The starting design was a 75-residue helical minibinder against a phage tail protein from the Terrabacteria group.

Target: MQHAVITELETSLAFDAEIDNPPSVKENFTTVFIDGNEVKRPDAVQHNGLINIVPQNPSSKIKSFIQNWASSRKKIRIMLDNGSTMYLLEGCYIRKMATENFSITIYYNSFKEA

Starting binder: FNLRRALKRIADDPEHEDATFRLYRLYTRYHREFGPTDGLDEARSREILEYMRREASDAEDAEAVAILEALLAAQ

Co-folded model of the target and the binder:
Amino acid sequence: MQHAVITELETSLAFDAEIDNPPSVKENFTTVFIDGNEVKRPDAVQHNGLINIVPQNPSSKIKSFIQNWASSRKKIRIMLDNGSTMYLLEGCYIRKMATENFSITIYYNSFKEA
Amino acid sequence: FNLRRALKRIADDPEHEDATFRLYRLYTRYHREFGPTDGLDEARSREILEYMRREASDAEDAEAVAILEALLAAQ
């Protein structure tokens, strides 16, 4: 887990969190047989993914934000700043939420970095 | 005046796409240095904008400075 500051673009509401991994481009391979040999070929590059986010000491306002986001199932944009890189994640929605600590698994449709 | 709405307007403007990253980096830097920003009043919002302007000026980021000065003047 690494530390990040998460900012929701609609409201600029920001909170500290631990994340499992930053967004990354994923390379996919398709296995084919050529003359009876296994050969891996590059496939389409994947820009979407999943991130687990564990809020750190979330205020009641942050808890309400997460709860409302989970119940609405709306797609939002977030900025994720891990101290080295700023990521803009687009098309974000919650896949899972733990009500005890407001930990979430989110899907993002694409990302940019700067 | 609402800082959060002002930042959203910049983020939604395609002509400010590159500047948006730099502005939000300054905003999260303030958050790290001075603590959570979830309870903003007008004085705190001005404090954050002034901080971001100083940091943008120190970084010689003329586009960010121009945006932040326009937001400060709107108050």

Binder helix 2 lay across the target's strands, with Phe21, Tyr24, Tyr27 and His31 packing against them and Thr28 and Arg32 engaging target Asp81. Helix 1 and the loop after helix 2 added mostly polar contacts. All structures and binding changes here were computed, not observed. Each candidate was made from the best design so far, the incumbent.

## Candidate 1: D12L+D38E

Binder Asp12 in helix 1 had a salt bridge with target Arg77, and loop residue Asp38 hydrogen-bonded to target Ser59 and Lys61. According to the model, the pair likely weakened binding greatly. Glu38 kept those bonds and reached target Ile62, while Leu12 only grazed Arg77. The lost salt bridge was a plausible cause, though neither mutation was tested alone.

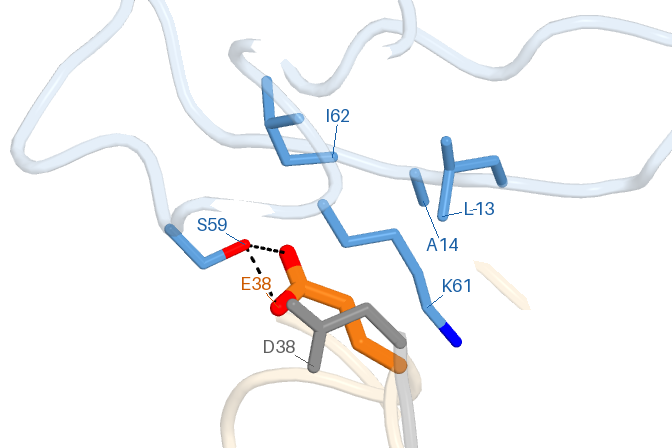
D38E near target Ser59, Lys61 and Ile62, with the old side chain gray, the new one orange and target residues blue. Dashes in these pictures mark polar contacts in a single prediction; a bond that most other predictions lack is treated as absent in the text.

## Candidate 2: T28S+R44K

Binder Thr28 packed against target Val5 and hydrogen-bonded to Asp81, while Arg44 in helix 3 had no lasting contact. Predicted binding strength fell. Ser28 kept threonine's contacts and Lys44 made none. Binder Phe21 lost touch with target Glu113, but the cause of the drop was unclear.

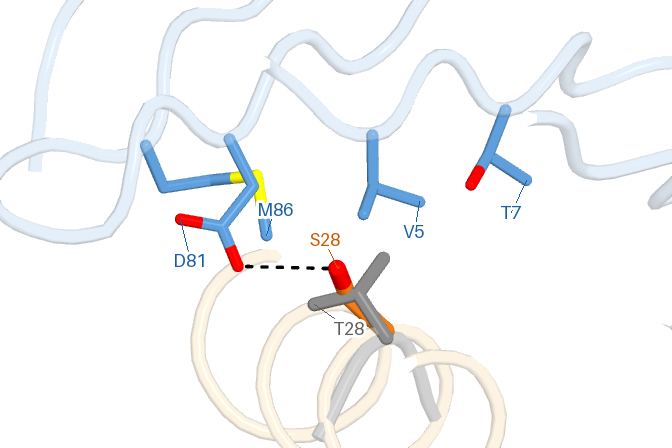
T28S beside target Val5 and Asp81.

## Candidate 3: R4A+A6G

In binder helix 1, Arg4 rested on target Thr11 and Ser12, close to the positive Lys61, and Ala6 made no steady contact. Relative to the incumbent, predicted binding improved greatly, and both mutations were carried forward. Ala4 touched only Thr11, and Gly6 stayed off the target. Relief of charge repulsion may have helped, although a contribution from Gly6 could not be excluded.

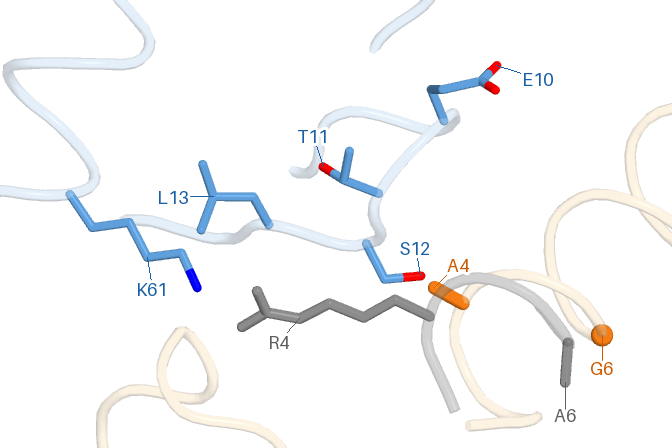
R4A+A6G with target Thr11, Ser12 and Lys61.

## Candidate 4: G39D+A43P

Neither binder Gly39, in a loop, nor Ala43, in helix 3, had steady contacts. Set against the incumbent, the variant's modelled binding was far inferior. The new residues also stayed clear of the target, but binder Ala4 lost target Thr11 and Asp12 lost its bridge to target Arg77. Proline may have distorted helix 3 and shifted the bundle.

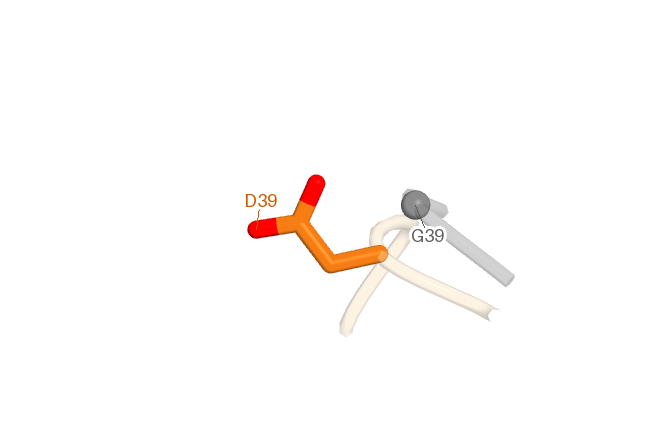
G39D, with no target residue close enough to draw.

## Candidate 5: Y24E

Binder Tyr24 in helix 2 packed against target Thr7 and Met79. The model indicated a large loss of binding and could not place the variant reliably. A charged carboxylate was probably a poor substitute for a ring on this largely nonpolar patch.

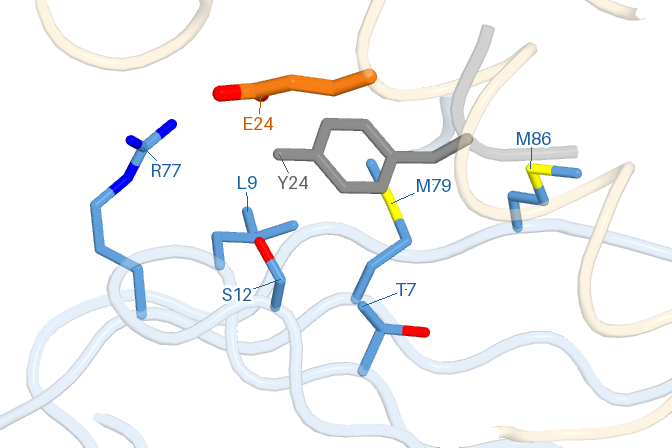
Y24E with target Thr7, Leu9 and Met79.

## Candidate 6: T28R

Binder Thr28 sat against target Val5 and Asp81, hydrogen-bonding to the latter. With arginine there, computed binding strength shrank sharply. Arg28 formed a salt bridge with Asp81, but binder Arg32 lost both its bridge and its backbone hydrogen bond to that residue. The long side chain apparently displaced an established partner.

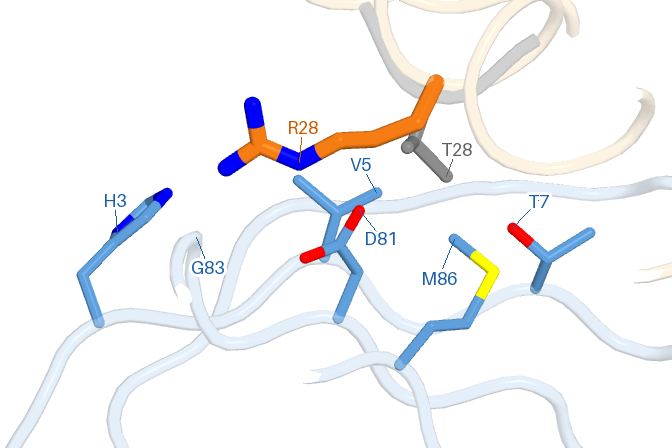
T28R near target Val5 and Asp81.

## Candidate 7: R25M

Binder Arg25 in helix 2 leaned on target Met86 and hydrogen-bonded to the backbone of Ala114. Compared with the incumbent, predicted binding deteriorated greatly, and no dependable pose emerged. Methionine can offer similar packing but cannot donate side-chain hydrogen bonds, suggesting that arginine's polar tip mattered.

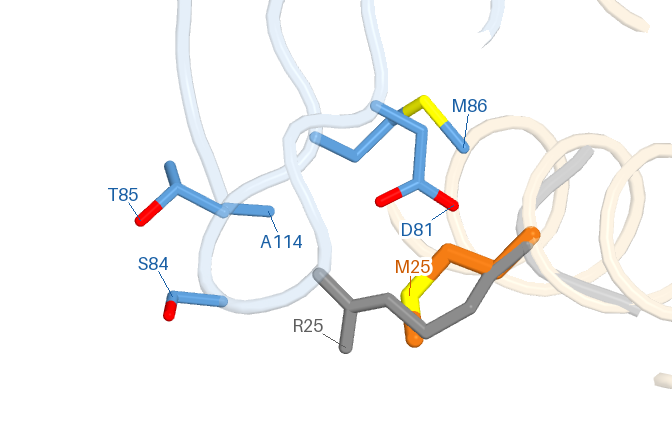
R25M laid onto the earlier design's pose, with target Ser84, Met86 and Ala114.

## Candidate 8: A4S+F21L

Binder Ala4 touched target Thr11, and Phe21 in helix 2 nestled among target Met79, Met86, Tyr87, Leu88 and residues 112–114. The variant's computed binding proved inferior to the incumbent's. Ser4 kept Thr11, whereas Leu21 retained only Met79, Met86 and Ala114. Leucine probably underfilled the site, though the two mutations were not separated.

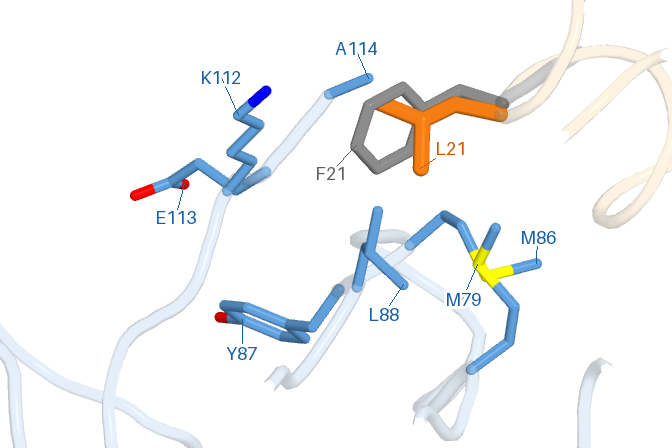
F21L among target Met79, Met86, Leu88 and Ala114.

## Candidate 9: T28S

This mutation alone removed a methyl group from binder Thr28, the neighbor of target Val5 and Asp81. By the model's account, it likely had little effect on binding, and the incumbent stayed. Ser28 lost Val5 but still hydrogen-bonded to Asp81, so a small hydroxyl seemed sufficient. Candidate 2's drop may therefore have come from R44K or from the earlier background.

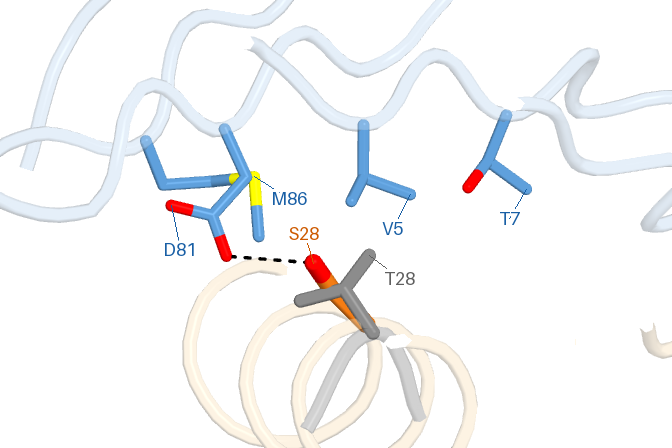
T28S with target Val5, Thr7 and Asp81.

## Candidate 10: T28S+A70G

The same mutation facing target Val5 and Asp81 was paired with one at binder Ala70, a helix 4 residue without target contacts. Predicted binding strength held about level, and neither was kept. Ser28 touched both target residues and preserved the hydrogen bond, again suggesting tolerance for serine. Gly70 made no contact.

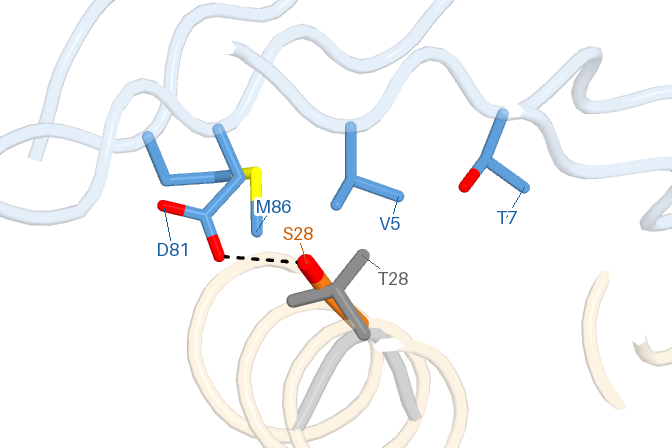
T28S facing target Val5 and Asp81.

## Candidate 11: E17K

Binder Glu17 in helix 2 formed a salt bridge with target Lys112. Relative to the incumbent, modelled binding was essentially unchanged, and the mutation was not adopted. Lys17 now sat near a like charge. The bridge probably contributed little, perhaps because flexible side chains at the rim can turn toward solvent.

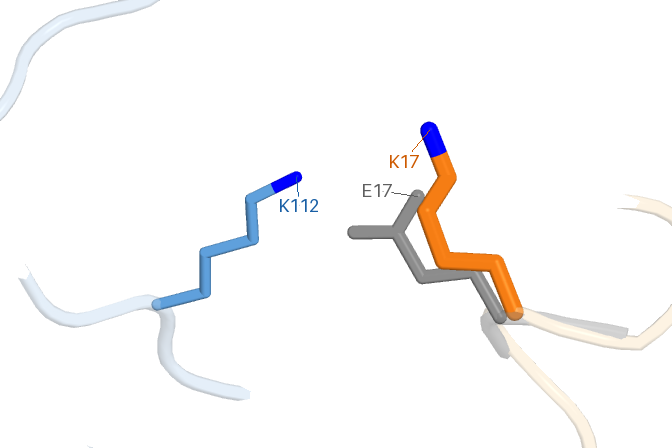
E17K near target Lys112.

## Candidate 12: F1M

Binder Phe1, at the N-terminus, had no persistent target contact. The variant's predicted binding was superior, and it became the incumbent. Met1 made no steady contact either. Binder Tyr24 gained packing with target Leu9, but this had also appeared in candidates that fared worse, so the contacts did not explain the gain.

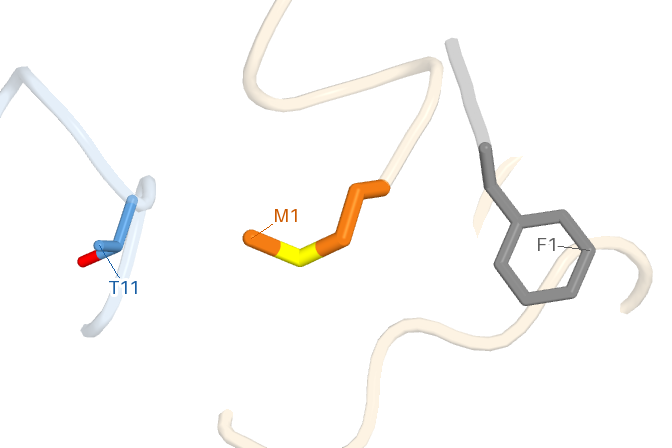
F1M with target Thr11.

## Candidate 13: N2T+R5E

Binder Asn2 and Arg5 in helix 1 did not engage the target. The model suggested that these mutations left binding much the same, and they were dropped. Neither replacement made contact, which probably explained why even a charge reversal was tolerated.

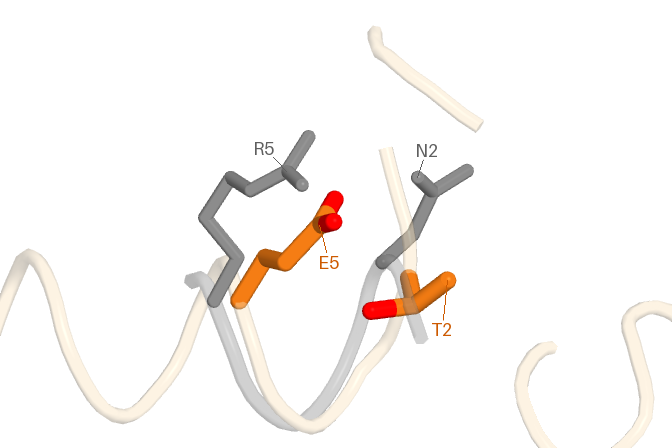
N2T+R5E, with no target residue near enough to show.

## Candidate 14: F34V+G39D

Binder Phe34 in helix 2 and Gly39 in the following loop lacked steady contacts. Computed binding strength persisted at about the same level, leaving the incumbent in place. Val34 stayed off the target, and Asp39 just brushed target Lys61. The tolerance of G39D here pointed toward proline as the likelier problem in candidate 4.

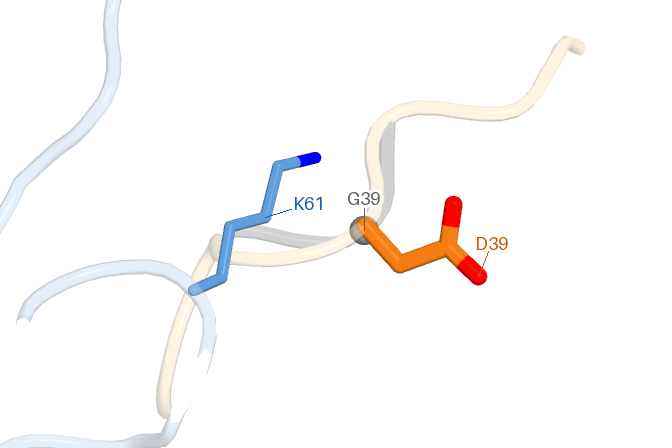
G39D beside target Lys61.

## Candidate 15: Y24K

Binder Tyr24 now rested on target Thr7, Leu9 and Met79. Against the incumbent, predicted binding worsened sharply, and the variant's pose was uncertain. Both charges had now fared badly here, consistent with a patch that preferred an uncharged ring.

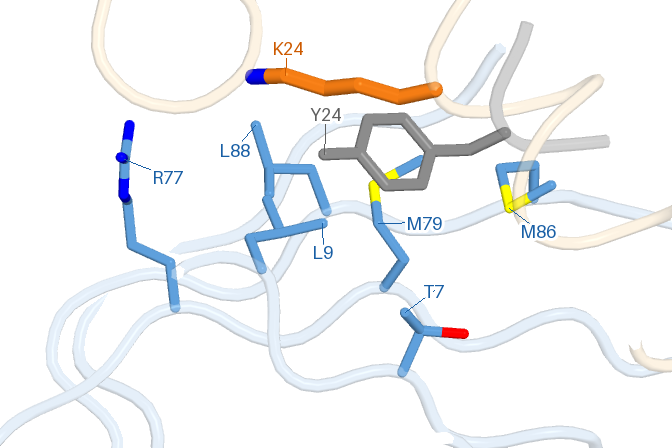
Y24K with target Thr7, Leu9 and Met79.

## Candidate 16: E60G

Binder Glu60 lay in a loop with no regular target contact. The variant's modelled binding was indistinguishable from the incumbent's, and it was not retained. Gly60 made no contact, and binder Tyr24 lost target Leu9. Distance from the interface likely accounted for the tolerance.

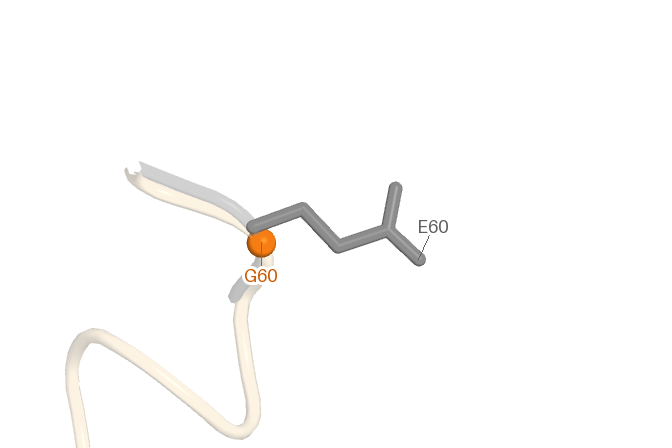
E60G, with no target residue within drawing range.

## Candidate 17: L3Y+Y24W

Binder Leu3 in helix 1 grazed target Ser12, and Tyr24 packed against target Thr7, Leu9 and Met79. From what the model said, the pair likely diminished binding greatly. Tyr3 had no steady contact, while Trp24 kept tyrosine's partners and added Ser12. The contacts did not explain the loss; either larger side chain may have strained the fit.

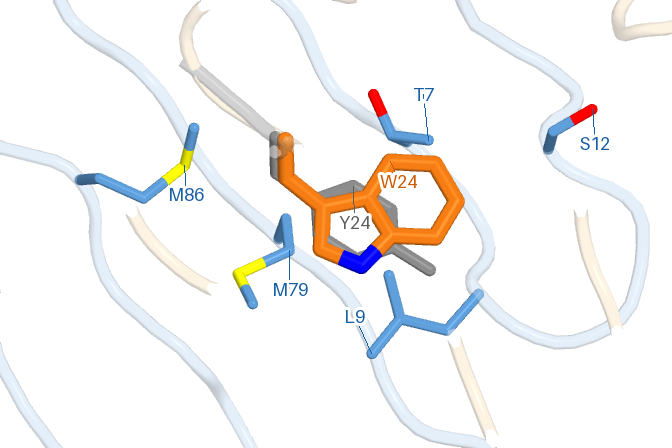
Y24W among target Thr7, Leu9, Ser12 and Met79.

## The final design

The best design was candidate 12, carrying F1M+R4A+A6G. Its predicted binding was far better than that of the starting design, and its interface was modelled with confidence.

Final binder: MNLARGLKRIADDPEHEDATFRLYRLYTRYHREFGPTDGLDEARSREILEYMRREASDAEDAEAVAILEALLAAQ

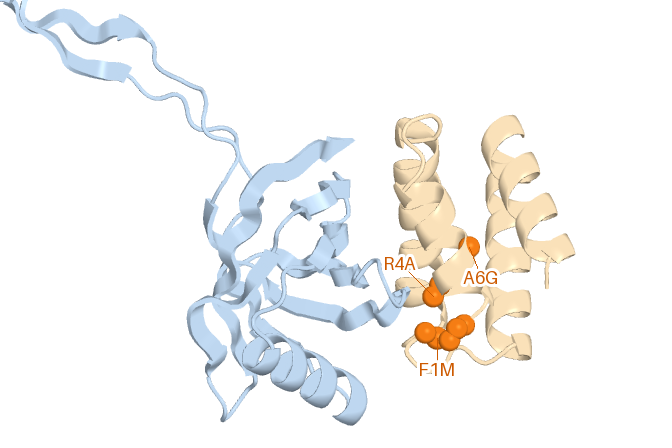
The final complex, with the target pale blue, the binder pale orange and side chains that differ from the start as orange spheres.

## What the target wanted

The predictions favored an interface carried by binder helix 2. Phe21 filled the site around target Met79, Met86 and Leu88, and Tyr24 covered target Thr7, Leu9 and Met79. Arg25 supplied a hydrogen-bond donor for the target backbone. Position 28 suited a small hydroxyl residue that left room for Arg32 at target Asp81. Binder Tyr27 and His31 added packing and hydrogen bonds at target Ser12 and Asp16, respectively, but were never varied.

At the edges, the predictions favored a small, neutral binder residue 4 near target Lys61 and an acidic residue 12 opposite target Arg77, though both inferences rested on paired mutations. Binder position 17 tolerated either charge. The clearest things to avoid were a charge at binder position 24, methionine at 25 and arginine at 28. Leucine at 21, tryptophan at 24 and proline in helix 3 were also suspect, but none was tested alone.